Reading a nanobody interface on a DUF6508 protein

A phenylalanine on a target helix is the landmark of this site, with a tryptophan and several arginines nearby. The target is a DUF6508 domain-containing protein from Nitriliruptor, possibly a single domain of it, and the binder is a 120-residue nanobody. All structures and binding changes here are computational predictions, not observations.

Target sequence: MSETIAGNTGYLGYTGGWAPVCALIEPLERDEPDAIQRLLREAHRSGLVTSFDWPTWMTGRGRELSGHPEQIAGATLEECRRLLVAHVRRDRFVTGHLRAMIDGGEVPTILRRAAELTGNA

Starting nanobody: QVQLQESGGGLVQPGGSLRLSCAASGSGVKILVMGWYRQAPGKQREQVATIEAGGSANYADSVKGRFTISRDNAKNTVYLQMNSLKPEDTAVYYCNALYLDSYGTEYESWGQGTQVTVSS

Predicted structure:
């Protein structure tokens, strides 16, 4: 039996926005209670989490970005979105993945770059 | 839509081995992740091992070093080699797949499960 996990949303272009997600940088870095749940909820509500072939993307352009903060600092907003989504998706299949990406600084780096690009810095 | 067919479960003595197979069928889809989950009586379903389309594999701590997940892309089949089996590995093992259809919509499929019983 197959079920749709995440579809393209009718509100992606309407409710899209980085502000609620970028507001979570400090809560995530402080490991506040439920900060990761809030990140997941706000990323979905903001329309940032869309379907794409993230595992393949992570073997190409995503590989050049992930683990390379200087590359993320020059990333486009769409690249920030894709990299964030890849980590969100992977967390369902790799226990502790988002925690590790937050502790290692990668998620905060993505969000700070996105904040710069969207005027939320 | 993707259909998942599990096989390879059974009864085995502690220390023994089993190899589970899960064949995915469906046209017009791109499989992103496949993996195995298990549910023992009275427990929640838990992740055992997953493998991404790019080959990256991940394991639950309780099975690291004993279980190996692998993938045959030509057959759209994933395997779970289970060695050094323990009674606590007794569970129904479910195959799971995350995939995209031709329109880019994500779906998740579950197999019906295959019983693994490790008894002394």

Numbering runs sequentially along each chain and follows no antibody scheme. The landmark, target F93, starts out against binder V33, Q47, T50 and L98. Binder K30, E52, E106 and E108 form salt bridges with target D53, R90, R89 and R92, respectively. Each round mutates the parent sequence, meaning the best design so far, and is compared with it. All mutations are in the binder.

1. Problem: What does E106K, in CDR3, do to binding? Solution: Predicted binding is much weaker, and the parent sequence stays. Binder E106 lies against target S51, hydrogen-bonds to it and forms a salt bridge with target R89. The lysine variant has no reliable pose, so its contacts cannot be read. A likely cause is that a positive charge now faces the arginine.

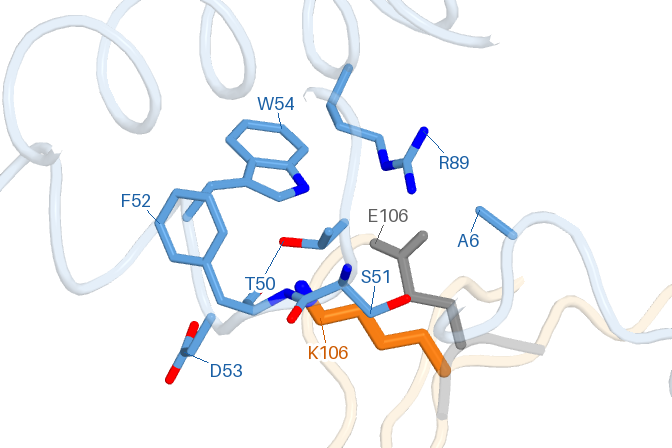
E106K laid onto the parent's pose near target S51 and R89, with the old side chain gray, the new one orange and target residues blue. In every panel, a dashed line is a polar contact in that particular model; a bond that most other predictions lack is treated as absent in the text.

2. Problem: How does A53I/Y103D, spanning CDR2 and CDR3, compare with the parent sequence? Solution: Predicted binding is stronger, and both mutations are carried forward. Binder A53 only grazes target P55, whereas isoleucine rests against the proline ring, a natural partner for a nonpolar side chain. Binder position 103 makes no lasting target contact as either tyrosine or aspartate. The added packing is the visible explanation, but neither mutation is tested alone.

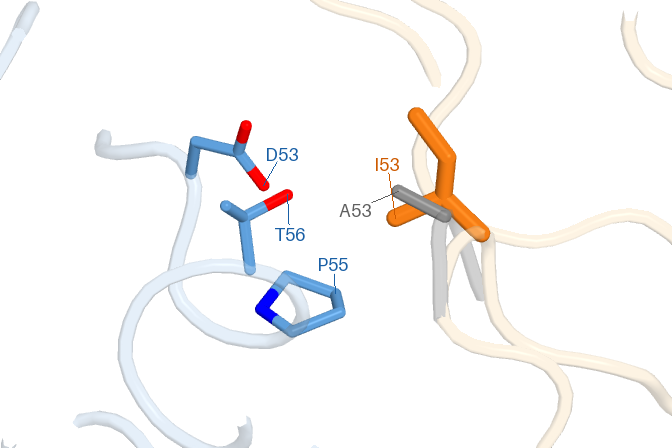
A53I beside target D53, P55 and T56.

3. Problem: What follows from E52Y/L98Q, in CDR2 and CDR3? Solution: The pair makes predicted binding far weaker and is discarded. In the parent, binder E52 sits against target W54 and P55 and pairs with R90, while binder L98 touches target F93. No dependable pose emerges for the variant. Tyrosine removes a charge and glutamine brings a polar group to an aromatic surface, so either could be responsible.

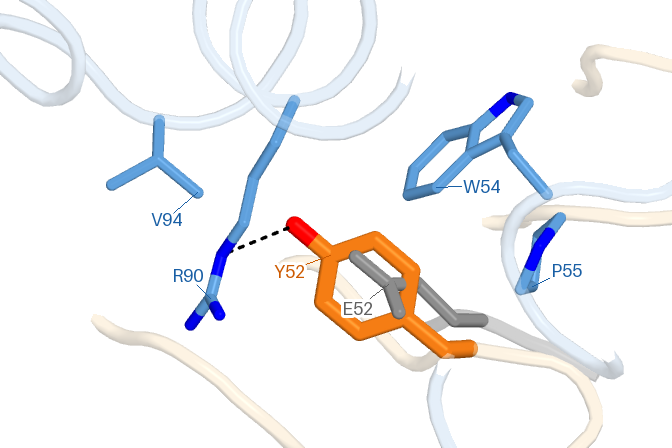
E52Y among target W54, P55, R90 and V94.

4. Problem: How does the CDR3 mutation E108G fare? Solution: Predicted binding weakens sharply, so glutamate stays. Binder E108 forms a salt bridge with target R92, which glycine cannot supply, and the variant cannot be placed with confidence. Losing that charge pair probably matters, and glycine may also loosen the loop.

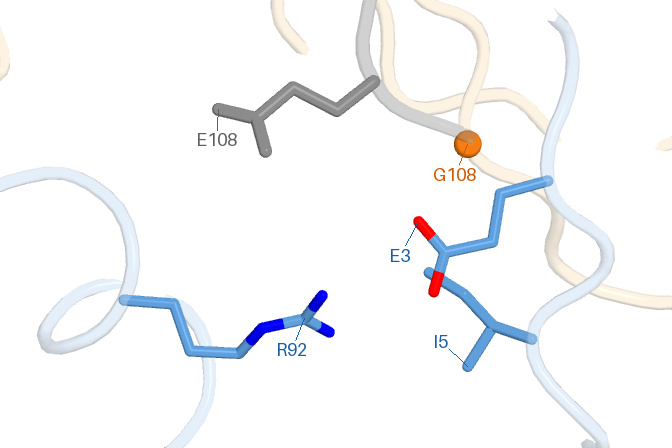
E108G with target E3, I5 and R92.

5. Problem: What is the effect of L32N/N58W, in CDR1 and CDR2? Solution: Much weaker binding is predicted, and neither mutation is kept. Binder L32 lies against target D53 and P55. In this parent, binder N58 touches target V94 and hydrogen-bonds to the backbone of F93. The variant's pose is too uncertain to interpret. Asparagine offers the proline less nonpolar surface and tryptophan may crowd its neighbours, but their effects cannot be separated.

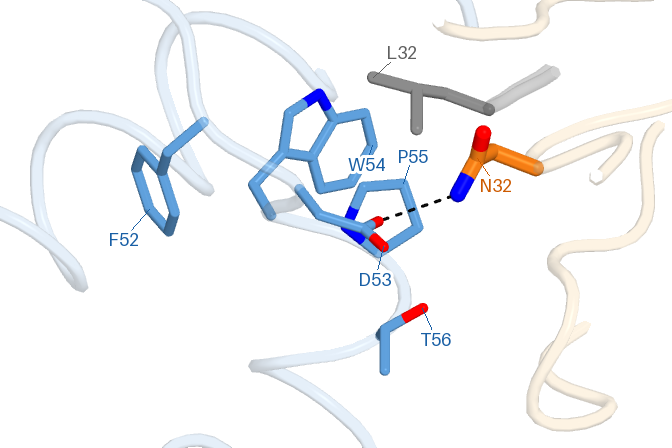
L32N near target D53, W54 and P55.

6. Problem: K30R/L98I keeps a positive charge in CDR1 and a nonpolar side chain in CDR3; what happens? Solution: Predicted binding is far weaker, leaving the parent sequence in place. Binder K30 packs and pairs with target D53, and binder L98 meets target F93. With no trustworthy pose for the variant, contacts cannot explain the loss. Shape may be involved, since arginine has a broader tip than lysine and isoleucine branches closer to the backbone than leucine.

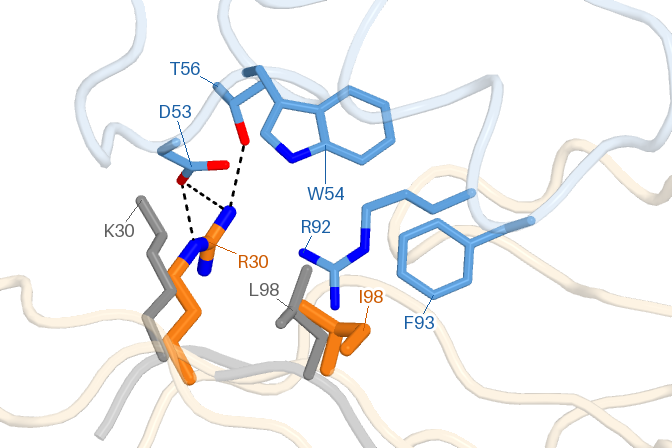
K30R/L98I with target D53, W54, R92 and F93.

7. Problem: What does L98Y do in CDR3? Solution: It gives stronger predicted binding and joins the parent sequence. Leucine reaches only target F93, while tyrosine also lies against target W54 and R92. A broad, flat ring suits both aromatic neighbours and an arginine side chain. This single mutation suggests that the position rewards aromatic surface, which glutamine and isoleucine, each tried with another mutation, do not provide.

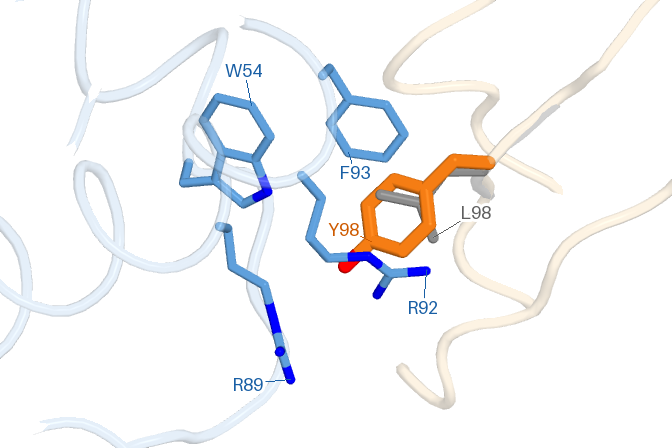
L98Y among target W54, R89, R92 and F93.

8. Problem: How does L100P/E108G, both in CDR3, compare? Solution: Binding is predicted to be weaker, and the pair is dropped. Binder L100 rests on target F52, but proline merely brushes target S51. Glycine at 108 gives up the salt bridge to target R92, and binder K30 also stops packing against target D53. The loss is smaller than with E108G alone in round 4, perhaps because the parent now has Y98, so proline's share is unclear.

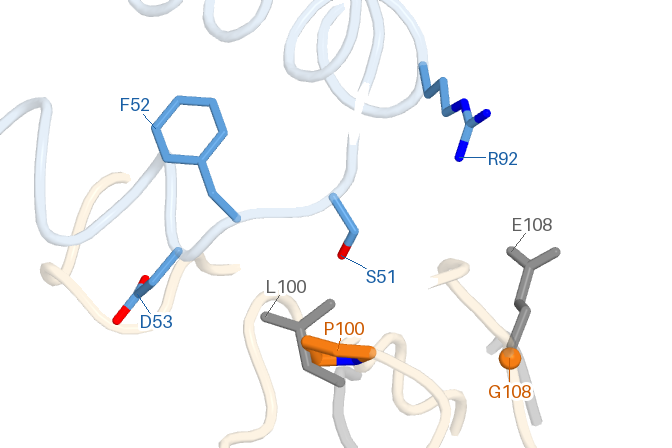
L100P/E108G near target S51, F52, D53 and R92.

9. Problem: What comes of L32E/L100I, in CDR1 and CDR3? Solution: A large drop in predicted binding leaves the parent sequence unchanged. Binder L32 covers target D53 and P55, and binder L100 contacts target F52. The variant settles into no reliable pose. Glutamate would put a negative charge beside D53, a plausible source of repulsion, though isoleucine may also fit F52 poorly.

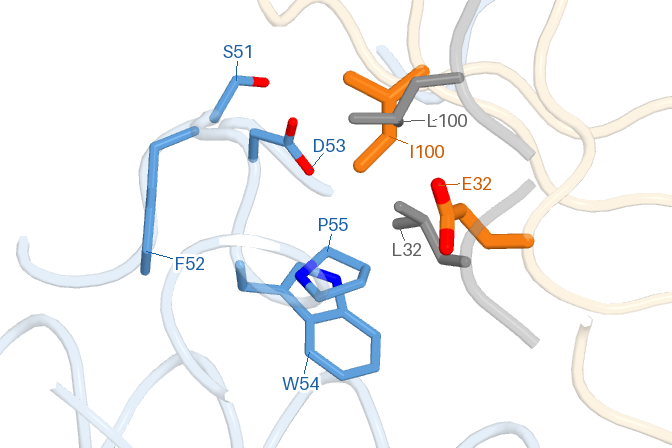
L32E/L100I with target F52, D53 and P55.

10. Problem: What does G54H/S56R do in CDR2? Solution: Predicted binding becomes stronger, and both mutations enter the parent sequence. Binder G54 scarcely reaches target T59, whereas histidine lies against target P55, T56 and T59 and hydrogen-bonds to T56. Its polar ring suits a helix face of proline and threonines. Binder S56 has no steady contact, while arginine packs against target R90 despite their like charges. Binder E52 loses its contact with target P55. The new contacts apparently outweigh these costs, though neither mutation can be credited alone.

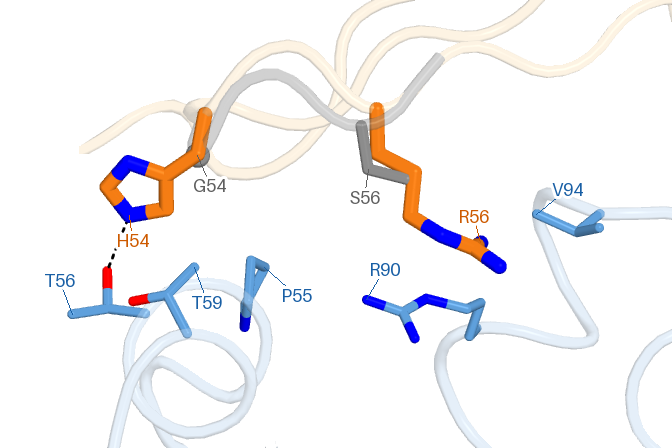
G54H/S56R beside target P55, T56, T59 and R90.

11. Problem: How does the CDR3 mutation E106D fare? Solution: Predicted binding is about the same, and the parent keeps glutamate. Aspartate preserves the packing and hydrogen bond with target S51 and the salt bridge with target R89. Together with round 1, this suggests that negative charge matters more here than side-chain length.

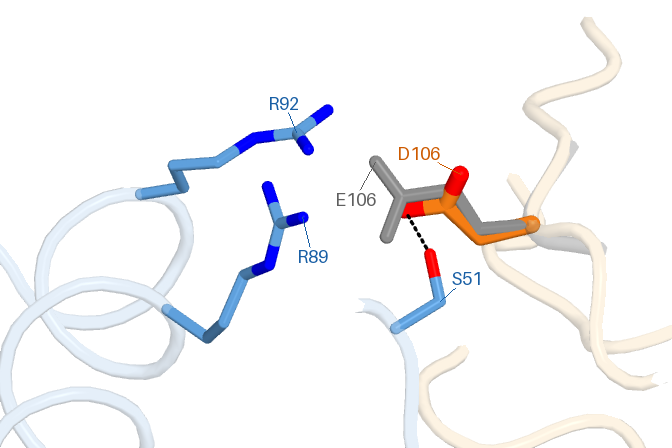
E106D with target S51, R89 and R92.

12. Problem: What is the effect of N96M, at the base of CDR3? Solution: Predicted binding hardly changes, so the mutation is not retained. Binder N96 is only just in reach of target F93, and methionine packs against the ring. The chemistry is compatible, and the contacts do not explain why no gain follows.

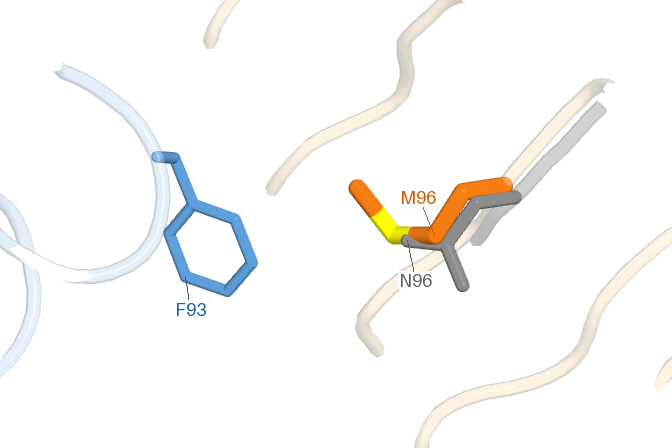
N96M beside target F93.

13. Problem: What happens with N58Y, in CDR2? Solution: The variant roughly matches the parent in predicted binding and is set aside. Binder N58 touches target V94, and tyrosine extends that contact to T95. Binder Q47, in the framework, gains a hydrogen bond to target T95 but stops packing on target F93. These changes may cancel out. An aromatic ring is evidently tolerated here, so round 5 cannot be blamed on aromatic character alone.

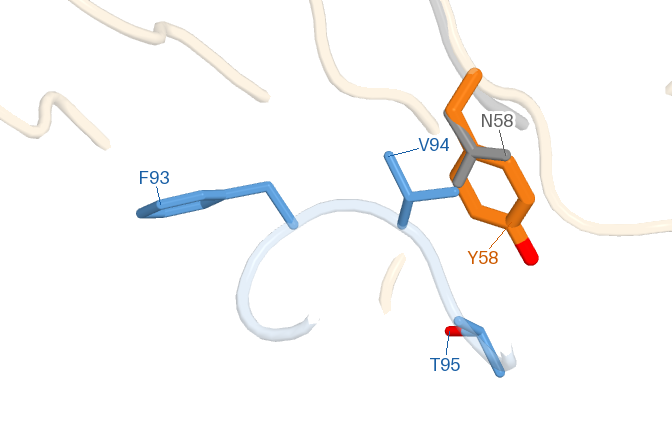
N58Y near target F93, V94 and T95.

14. Problem: How does L32K/E106D, in CDR1 and CDR3, compare? Solution: Predicted binding is weaker, and the parent sequence stands. Lysine at 32 forms a salt bridge with target D53 but gives up leucine's contact with target P55, while binder K30 loses both its packing and its salt bridge with D53. Binder D106 keeps its polar interactions but no longer packs on target S51. New hydrogen bonds from binder Q47 to target T95 and binder Y98 to target W54 do not make up the difference. Since E106D alone is neutral, L32K is the likelier cause, apparently displacing an existing charge pair instead of adding one.

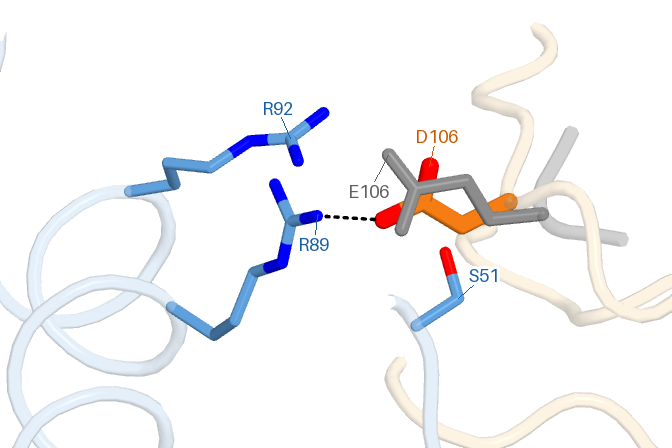
E106D near target S51, R89 and R92.

15. Problem: What does L32G/R56L do, in CDR1 and CDR2? Solution: Far weaker binding is predicted, and both mutations are rejected. Glycine at 32 loses target D53 and only skims P55, while leucine at 56 hardly reaches target R90. Binder K30 stops packing on target D53, and binder H54 loses its packing and hydrogen bond with target T56, although binder Y98 gains a hydrogen bond to target W54. Removing the like charge brings no net benefit in this pair, and the wider losses suggest that one or both original side chains help seat their neighbours.

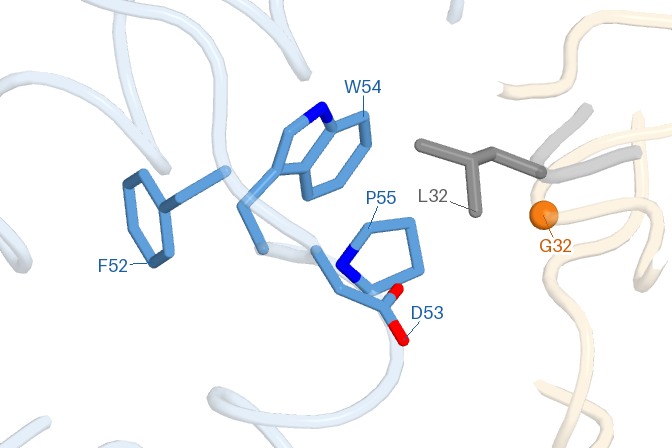
L32G with target F52, D53, W54 and P55.

The best design overall comes from round 10 and carries A53I/G54H/S56R/L98Y/Y103D. Its modelled interface is confident, and its predicted binding is much stronger than that of the starting nanobody.

Final nanobody: QVQLQESGGGLVQPGGSLRLSCAASGSGVKILVMGWYRQAPGKQREQVATIEIHGRANYADSVKGRFTISRDNAKNTVYLQMNSLKPEDTAVYYCNAYYLDSDGTEYESWGQGTQVTVSS

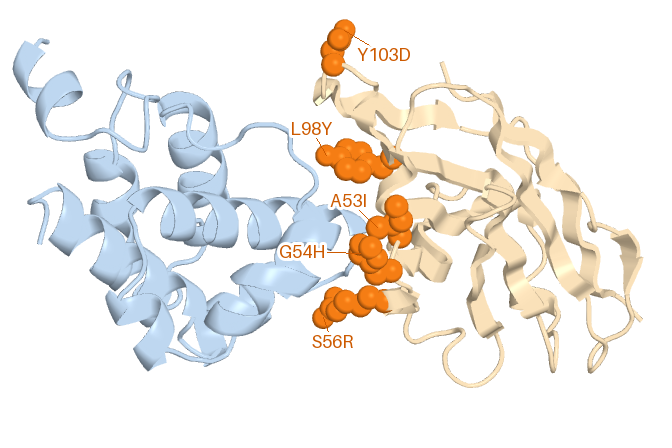
The final complex, with the target pale blue, the binder pale orange and side chains that differ from the start as orange spheres.

The predictions favor a binder that covers the target's aromatic residues while pairing with the charges around them. Target W54, R92 and F93 suit a tyrosine at binder position 98, with binder V33 and T50 also meeting F93. Target R89 favors an acidic residue at binder 106, either glutamate or aspartate, and R92 favors glutamate at binder 108. Binder E52 pairs with target R90, K30 with target D53, and L100 covers target F52, though these positions are changed only alongside others.

Along the target helix bearing P55, T56 and T59, the predictions favor leucine at binder 32, nonpolar bulk at 53 and a hydrogen-bonding ring at 54, with arginine accepted at 56, again on evidence from paired mutations. They disfavor reversing the charge at 106, removing the acid at 108, and putting polar, charged or tiny residues at 32. The larger side chains tried alone at 58 and 96 add contacts without a predicted gain in binding.